# Substitutions in a minibinder against arsenite methyltransferase

The target, a bacterial arsenite methyltransferase or one domain of it: MLQFLANAIDNPLRRKIQPPDKTAIRHGIKEGMNVLEIGPGNGRYTIEAARQVGQNGKVTTIDIEERMIERVKNRMKNEGIKNIETQVANVYKLPYQDNSFDLIYMIAVFNEIPHQGDALKEFYRVLKPKGLLVFSELLLDPDYPLAKTLIGKVEKYPFRLKEKIGNFFHYTLKFEKI

The starting binder: SMAYLLSLFPPEDFKMLKEMIEEFYKEFGEQYGIGTPEFEAVLEEFEAMLPVWIYNVAVRRKAEQ

Predicted starting complex, target first:
């Protein structure tokens, strides 16, 4: 993945439309939660999720590329944030036990996953009962999927759409583990 | 211009572009009614964002070789 794409994902226009602090709230992240983030980019959204869960909660963030994880670690250090765990990991075989997380979220990541069904099976496994699977998509992203397409893919698995926030330009979908 | 931006757009992605335009009109046409002030406001936003998306797709495709 080129460095330009990472910078394009986290740019001033994106932050205006999709502010990191408001995005954490929009995702339904609450104090005390154990949250899994897929694909942190440069960590701006990771940091705000960690602030939202507070010191009694934890954010675990994963990427298949070590370079992306290193960027998150650098941001954690600069921001003084300690309740983030970073891991180089593959979404097809997550290194976590069943029923570990209250909430999984990804921003502009799902359409980059080649074997989405295998990933969804793992997301289901590591989510707690009634846990939330959350997707945020923004039209600016080249991989932006139509909401109806994403819903159709996820509902082939034991998830139920609980909430849709936003509109065509910027939507967030929250699914509940059945 | 839009014609120039489209000349840069990868032909293999035109189906997605067409589907995006169709879904925009379906969602906001049903919600507001085509031609209403509310519809025109969201149409203006779409017209502003779509060239940016087209450019970003072209850049991503070039980077993927």
């Amino acid at each position: 993945m080129l460095q330009f794409l990472a910078n394009a994902i986290d740019n001033p226009l994106r932050r205006k439309i999709q502010p990191p602090d408001k995005t954490a709230i929009r995702h339904g992240i609450k104090e005390g939660m154990n949250v899994l983030e897929i694909g942190p980019g440069n960590g701006r959204y990771t940091i705000e999720a960690a602030r939202q869960v507070g010191q009694n909660g934890k954010v675990t963030t994963i990427d298949i590329e070590e370079r992306m994880i290193e960027r998150v670690k650098n941001r954690m250090k600069n921001e003084g944030i300690k309740n983030i765990e970073t891991q180089v990991a593959n979404v097809y075989k997550l290194p976590y036990q069943d029923n570990s997380f209250d909430l999984i979220y990804m921003i502009a990541v799902f359409n980059e996953i080649p074997h989405q069904g295998d990933a969804l099976k793992e997301f289901y496994r590591v989510l707690k009962p009634k846990g939330l699977l959350v997707f945020s998509e923004l039209l600016l992203d080249p991989d932006y999927p139509l909401a109806k397409t994403l819903i159709g893919k996820v509902e082939k698995y034991p998830f139920r759409l609980k909430e849709k926030i936003g509109n065509f330009f910027h939507y967030t979908l929250k699914f509940e583990k059945i | 211009s839009m014609a120039y931006l489209l000349s840069l757009f990868p032909p293999e992605d035109f189906k997605m572009l067409k589907e995006m335009i169709e879904e925009f009109y379906k969602e906001f046409g049903e919600q507001y009614g085509i031609g209403t002030p509310e519809f025109e406001a969201v149409l203006e936003e779409f017209e502003a964002m779509l060239p940016v998306w087209i450019y970003n797709v072209a850049v991503r495709r070039k980077a993927e070789q």

Helices 2 and 3 of the binder lie against two target loops, L139 to L146 and N167 to F169, whose exposed hydrophobic side chains sit beside the charged D143 and K148. Residues numbered above 100 belong to the target, and lower numbers are the binder's unless marked otherwise.

All structures and binding outcomes here are computed predictions, not assay measurements. Each round is compared with the parent, the best design so far.

## Round 1: E45->I and A48->F

In helix 3, E45 rests against F169, while A48 has no steady target contact. Is the variant's predicted binding stronger or weaker?

Much stronger, and it becomes the parent. I45 keeps the F169 contact, and a hydrocarbon side chain probably suits that ring better than a carboxylate. F48 finds no steady partner, though its contribution cannot be separated.

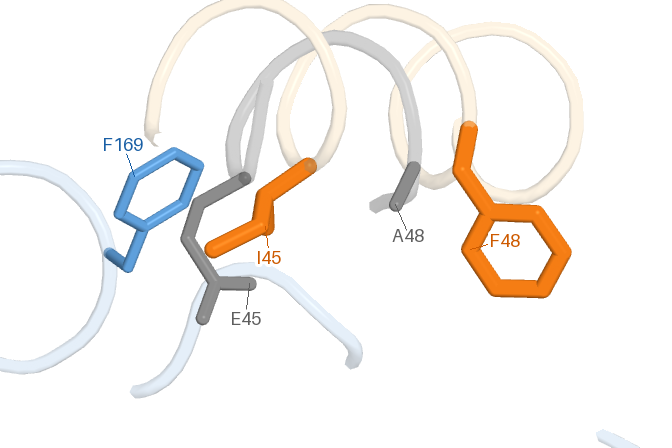
E45->I and A48->F near F169, with old side chains gray, new ones orange and target residues blue. Dashes in these pictures mark polar contacts in a single prediction; the text goes by what most predictions agree on, which may be fewer bonds.

## Round 2: M20->F and P51->A

M20, in helix 2, touches L139, Y144 and F168; P51, in helix 3, has no steady contact. Would you estimate that this pair strengthens, weakens or preserves binding?

It strengthens binding, by this estimate, and both are kept. F20 adds L146 to the same partners, while M16 loses its contacts. The ring may fill this hydrophobic patch better, and replacing proline may steady the helix.

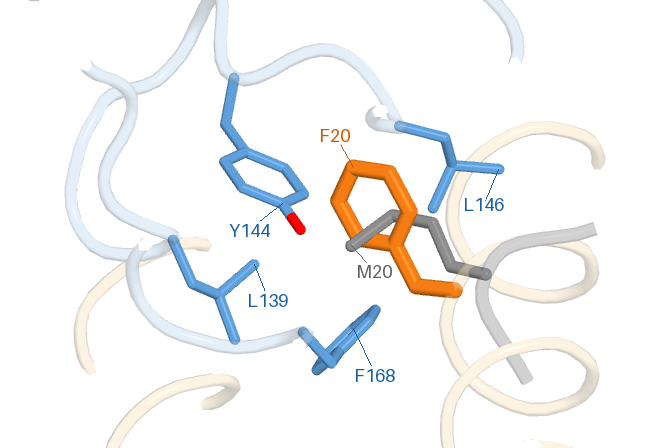
M20->F among L139, Y144, L146 and F168.

## Round 3: E23->Y and M49->Y

E23, in helix 2, forms a salt bridge with K148 and touches L146 and F168. M49, in helix 3, meets L139, L140 and F169. Might the variant bind more poorly?

Yes, poorer binding is expected, so the parent stays. Y49 additionally reaches target I17, but Y23 loses the salt bridge and E27 loses its hydrogen bond to the F168 backbone. These polar losses may outweigh the extra packing.

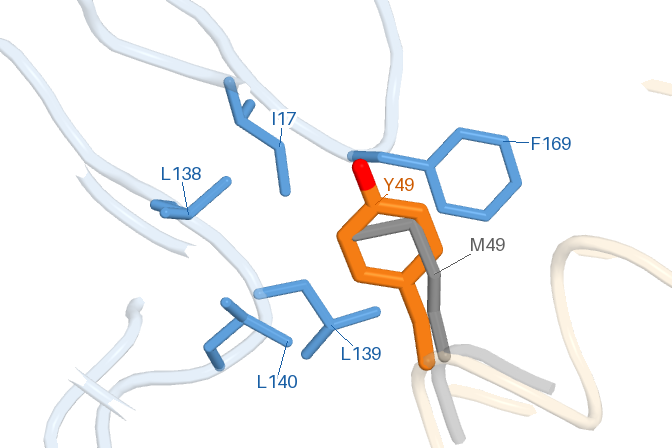
M49->Y beside target I17, L138, L139, L140 and F169.

## Round 4: M16->R

M16, in helix 2, now lacks a steady contact. Is predicted binding stronger or weaker with arginine?

Neither; it is about equal, and M16 stays. R16 hydrogen-bonds to the backbones of P142 and Y144, perhaps only repaying the cost of immobilizing a flexible, hydrated side chain.

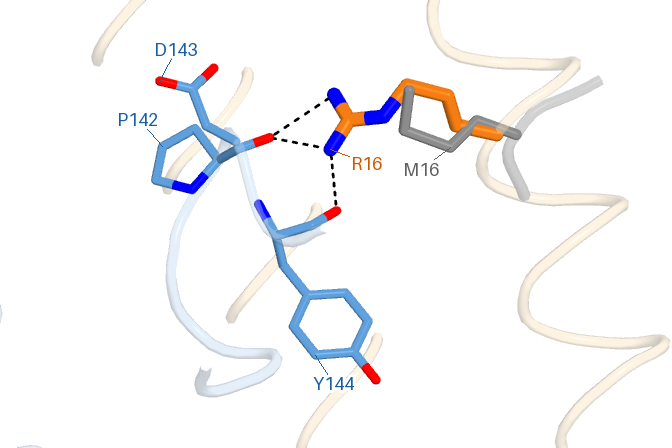
M16->R near P142, D143 and Y144.

## Round 5: A41->K

A41, in helix 3, has no steady target contact. What is your estimate for lysine here?

It strengthens predicted binding and is carried forward. K41 has no steady contact either, but F48 and V52 now reach target I9, and Y55 reaches target A6. The effect appears indirect, and the contacts do not reveal its cause.

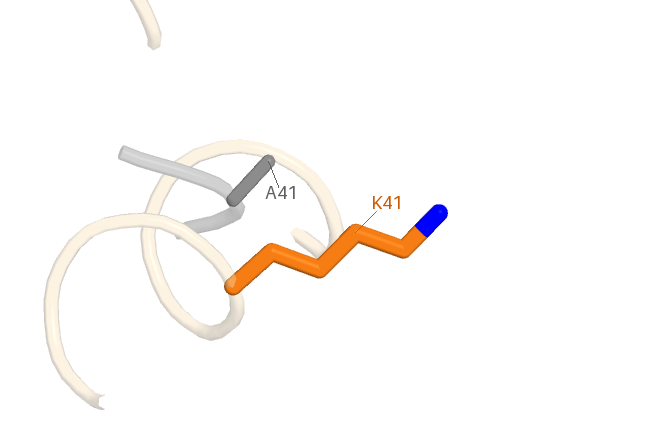
A41->K, with no target residue close enough to draw.

## Round 6: M16->R

M16 still has no steady partner in the parent carrying K41. Might arginine be expected to bind more poorly in this setting?

No; binding should be similar, and the parent stands. The same backbone hydrogen bonds appear, again without evident benefit, and V52 loses target I9.

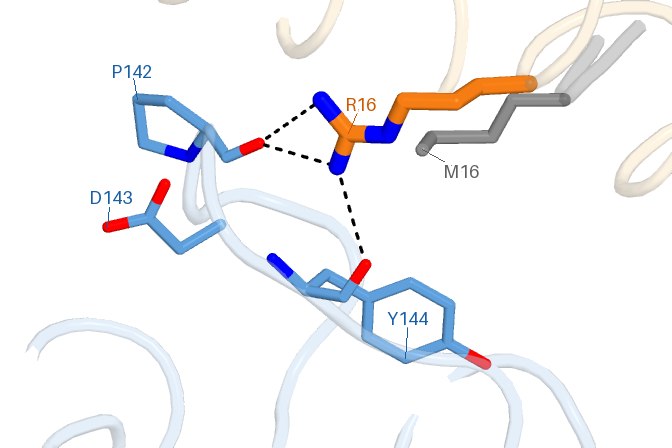
M16->R beside P142, D143 and Y144.

## Round 7: V52->I

V52, in helix 3, touches target I9 and L140. Does one more carbon make predicted binding stronger or weaker?

About equal, so V52 remains. I52 holds L140, while the contacts with target I9 and A6 disappear, suggesting that they matter little.

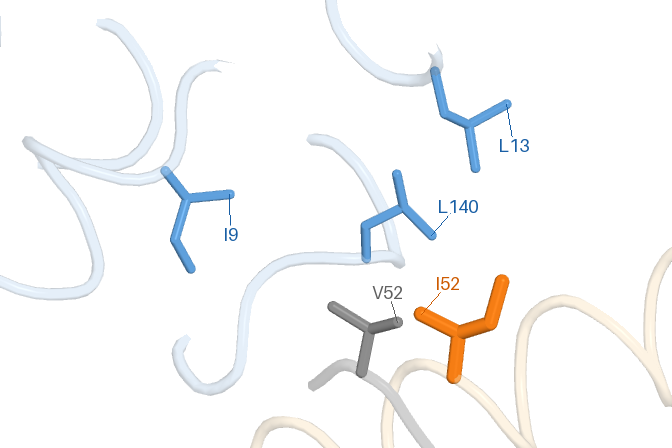
V52->I near target I9, L13 and L140.

## Round 8: M16->R, F24->L, V52->I and W53->H

M16 has no steady partner, F24 in helix 2 meets F168 and F169, and V52 touches target I9 and L140. W53, in helix 3, lies against L139 and P142 and hydrogen-bonds to the D141 and P142 backbones. Do these substitutions strengthen, weaken or preserve binding?

They strengthen it, by this estimate, and all four enter the parent. H53 hydrogen-bonds to the L139 and D141 backbones and touches L140 and P142. L24 keeps both aromatic partners, and M49 gains L138. Since R16 and I52 are each neutral alone, the smaller residues at 24 and 53 may improve the fit, but neither is isolated.

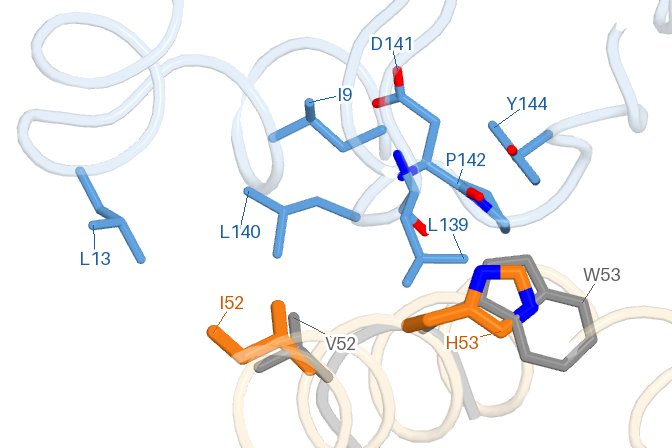
W53->H and V52->I with target I9, L13, L139 to P142, and Y144.

## Round 9: E23->Y and R60->Q

E23 pairs with K148. R60, in helix 3, forms salt bridges with E112 and D143 and touches target L5. Might this variant bind more poorly?

Yes, far poorer binding is expected, and it is dropped. No reliable bound arrangement emerges, plausibly because neutral residues remove the salt bridges at both positions.

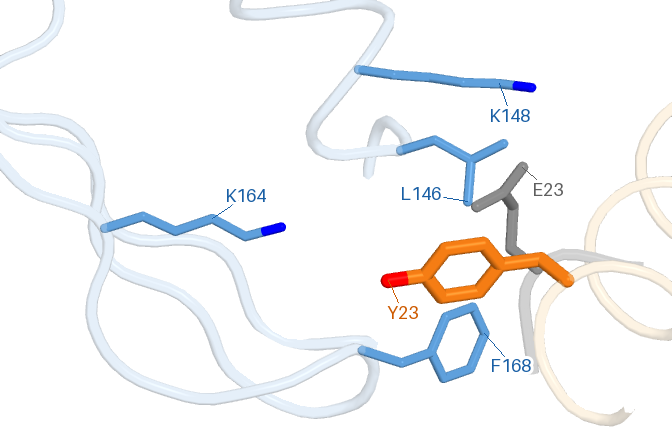
E23->Y, overlaid on the parent's pose, near L146, K148, K164 and F168.

## Round 10: F20->V and M49->Y

F20 touches L139, Y144, L146 and F168, and M49 meets L138, L139, L140 and F169. Stronger or weaker?

Much weaker in the prediction, so neither is kept. V20 loses L139, Y49 loses L138, and E27 lets go of N167 and F168. Valine may underfill its patch. Both variants with Y49 lose the E27 hydrogen bond, hinting that tyrosine disturbs the fit.

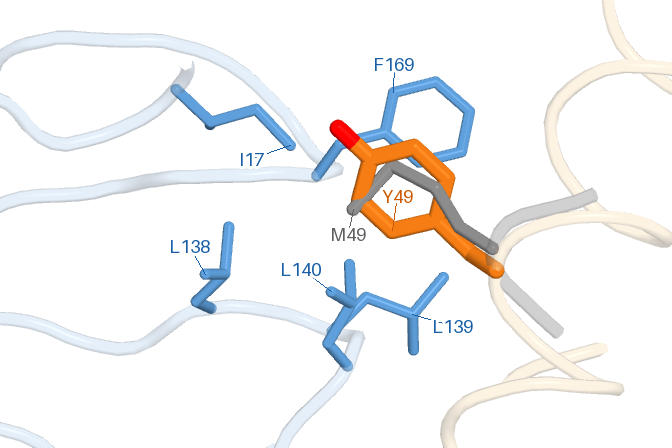
M49->Y near target I17, L138, L139, L140 and F169.

## Round 11: E23->K, E27->Q, I52->F and N56->P

In helix 2, E23 pairs with K148 and E27 hydrogen-bonds to the F168 backbone. In helix 3, I52 touches L140 and N56 hydrogen-bonds to its backbone. How would you estimate the effect on binding?

It weakens greatly, by this estimate, and the parent stays. The complex cannot be placed with confidence. K23 could repel K148, and P56 cannot donate a hydrogen bond and may kink the helix, but the blame cannot be apportioned.

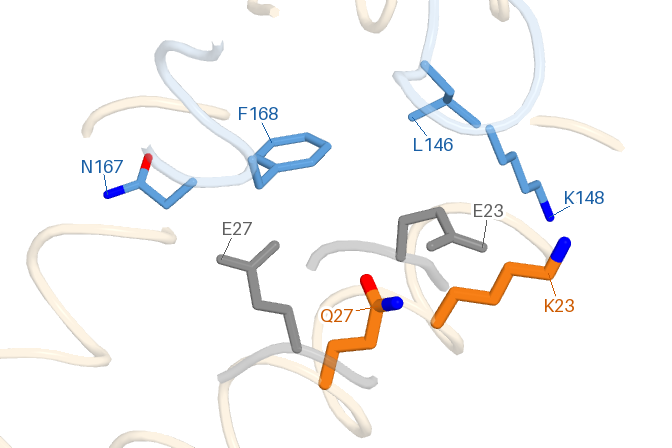
E23->K and E27->Q, overlaid on the parent's pose, near L146, K148, N167 and F168.

## Round 12: F46->I and R60->K

F46, in helix 3, touches L139, F168 and F169, while R60 bridges E112 and D143. Might these substitutions impair binding?

Yes, far poorer binding is expected, with no dependable pose, and both are discarded. Isoleucine may leave a gap between the loops. Lysine keeps the charge but may be unable to engage two carboxylates as arginine does.

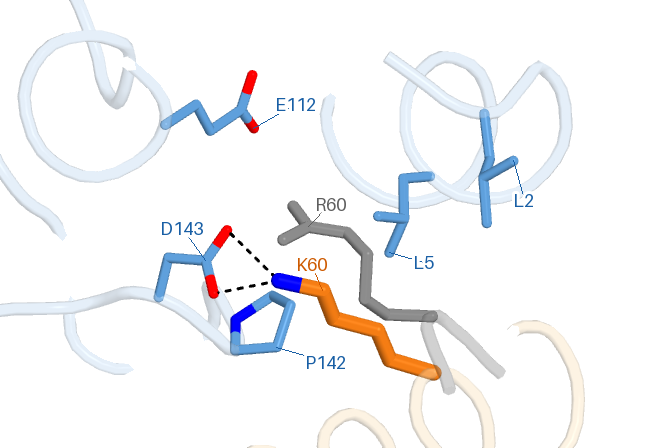
R60->K near target L2, L5, E112, P142 and D143.

## Round 13: E23->K, F28->L, R60->S and E64->S

E23 and R60 hold their salt bridges, F28 in helix 2 meets N167 and F169, and E64 in helix 3 touches target M1. Is the variant predicted to bind more strongly or more weakly?

Far more weakly, and the parent is retained. Its placement is uncertain. Losing both sets of charge pairs is a likely cause, which obscures any effect of L28 or S64.

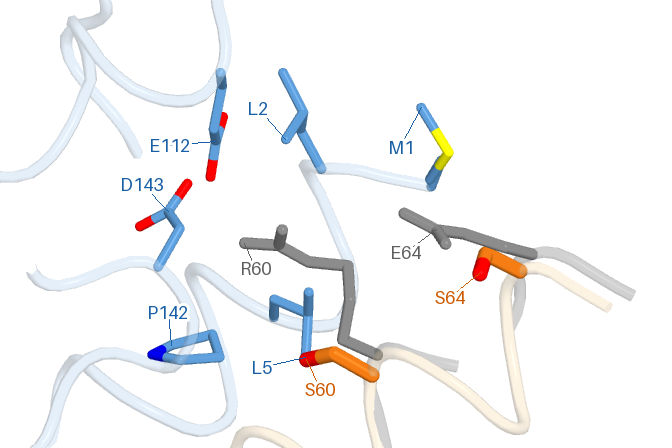
R60->S and E64->S, overlaid on the parent's pose, near target M1, L2, L5, E112, P142 and D143.

## Round 14: R16->K and E23->K

R16 has no steady contact, and E23 pairs with K148. Do two lysines strengthen, weaken or preserve binding?

They weaken it sharply, by this estimate, leaving no trustworthy pose, and are set aside. Position 16 accepts either methionine or arginine, so the charge reversal facing K148 is the likelier cause.

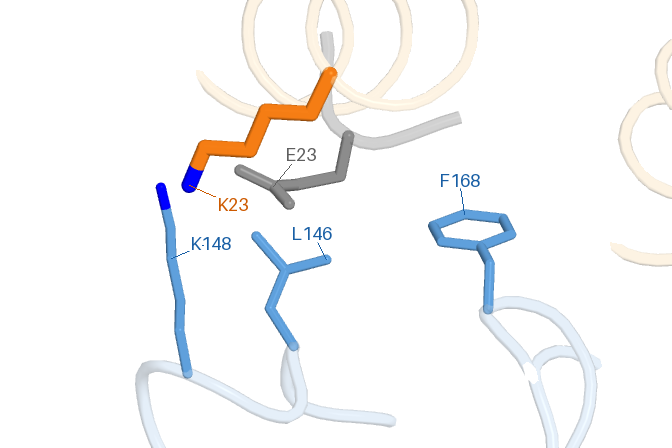
E23->K, overlaid on the parent's pose, near L146, K148 and F168.

## Round 15: V59->L

V59, in helix 3, touches target F4. Might leucine bind more poorly?

No; predicted binding is similar, and V59 stays. L59 gives up target F4 and only grazes target L5, suggesting that this edge contributes little.

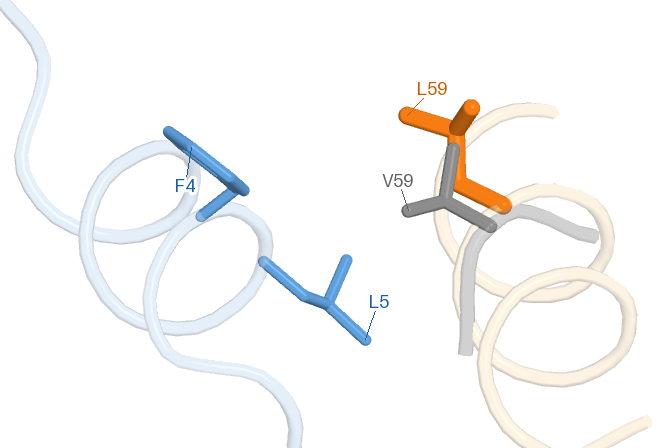
V59->L near target F4 and L5.

## Round 16: L24->F, M49->L, I52->V and H53->W

L24 meets F168 and F169, M49 spans L138 to L140 and F169, and I52 touches L140. H53 hydrogen-bonds to the L139 and D141 backbones. Stronger or weaker?

Predicted binding is much weaker, so the parent stands. L49 loses L138 and L139, and W53 lacks the hydrogen bond to L139. Three substitutions reverse changes from round 8, and branched leucine may also lack methionine's reach.

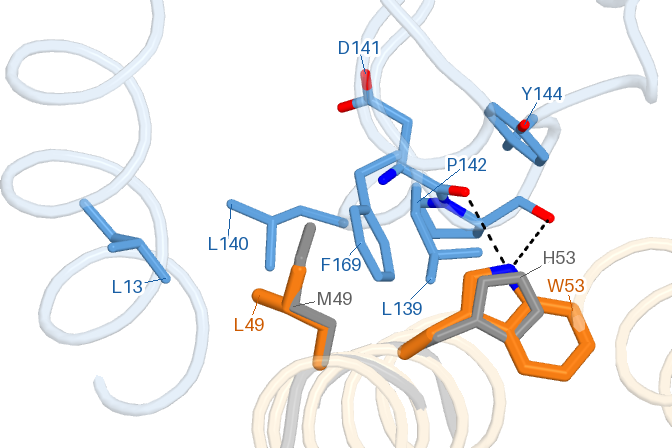
H53->W and M49->L with target L13, L139 to P142, Y144 and F169.

## Round 17: F20->Y and L50->A

F20 lies among L139, Y144, L146 and F168, while L50, in helix 3, only brushes L139. What is your estimate for this pair?

It strengthens predicted binding and becomes the parent. Y20 keeps all four partners and adds a hydrogen bond to the Y144 backbone, while A50 still brushes L139. The hydroxyl is a plausible source of the gain, though A50 may contribute.

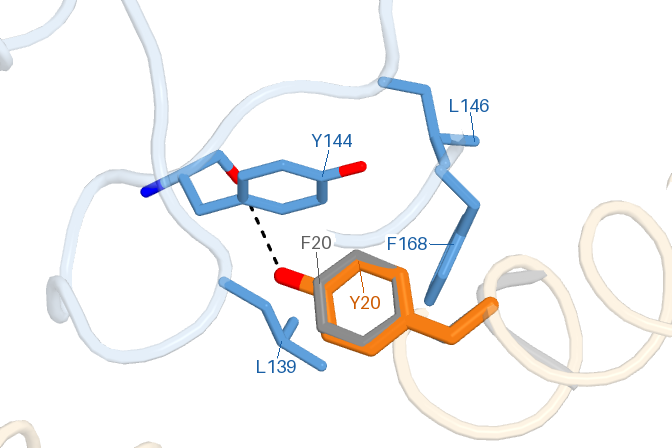
F20->Y among L139, Y144, L146 and F168.

## Round 18: F48->L

F48, in helix 3, now touches target L13. Might leucine be expected to bind more poorly?

No; binding should be similar, and F48 stays. L48 has no steady contact, so reaching target L13 seems dispensable.

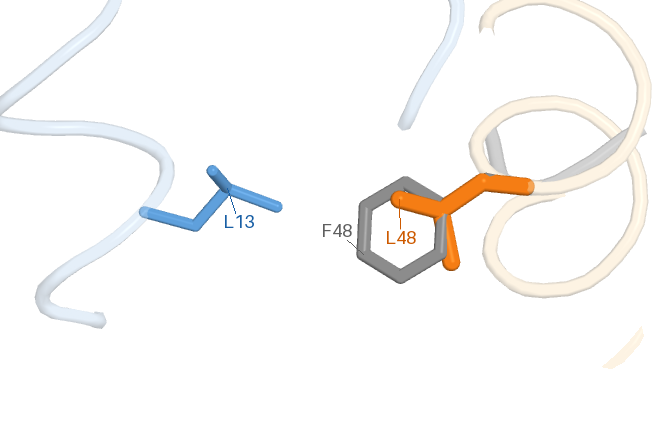
F48->L near target L13.

## What the predictions favor

The best design comes from round 17, with a confidently modelled interface and far stronger predicted binding than the start: SMAYLLSLFPPEDFKRLKEYIEELYKEFGEQYGIGTPEFEKVLEIFEFMAAIHIYNVAVRRKAEQ

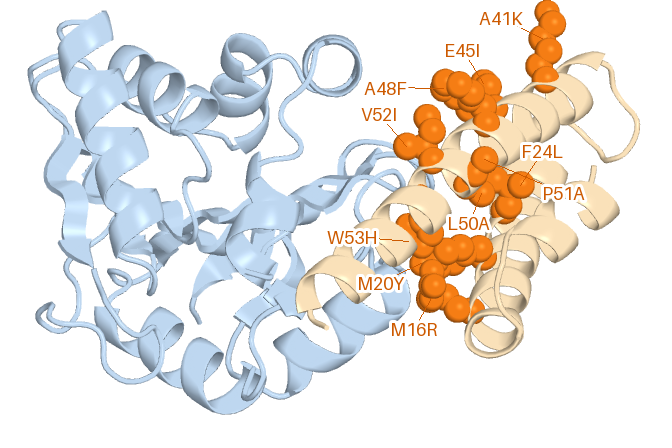
The final complex, with the target pale blue, the binder pale orange and side chains changed from the start as orange spheres.

The predictions favor hydrophobic cover for L139, L140, F168 and F169: an aromatic ring at 20, flexible methionine at 49, and L24, F28, I45 and F46 around them. They also favor side chains that hydrogen-bond to the loops' exposed backbone, as Y20, E27, H53 and N56 do. Flanking these, E23 complements K148, and R60 complements E112 and D143. Lysine at 41 helps without a steady contact, whereas the single substitutions tried at 16, 48, 52 and 59 change little.

Variants that replace E23, R60 or M49, shrink 20 or 46, or put proline at 56 all fare worse in the predictions. Each carries several substitutions, so these are changes to avoid on combined evidence, with their individual costs unknown.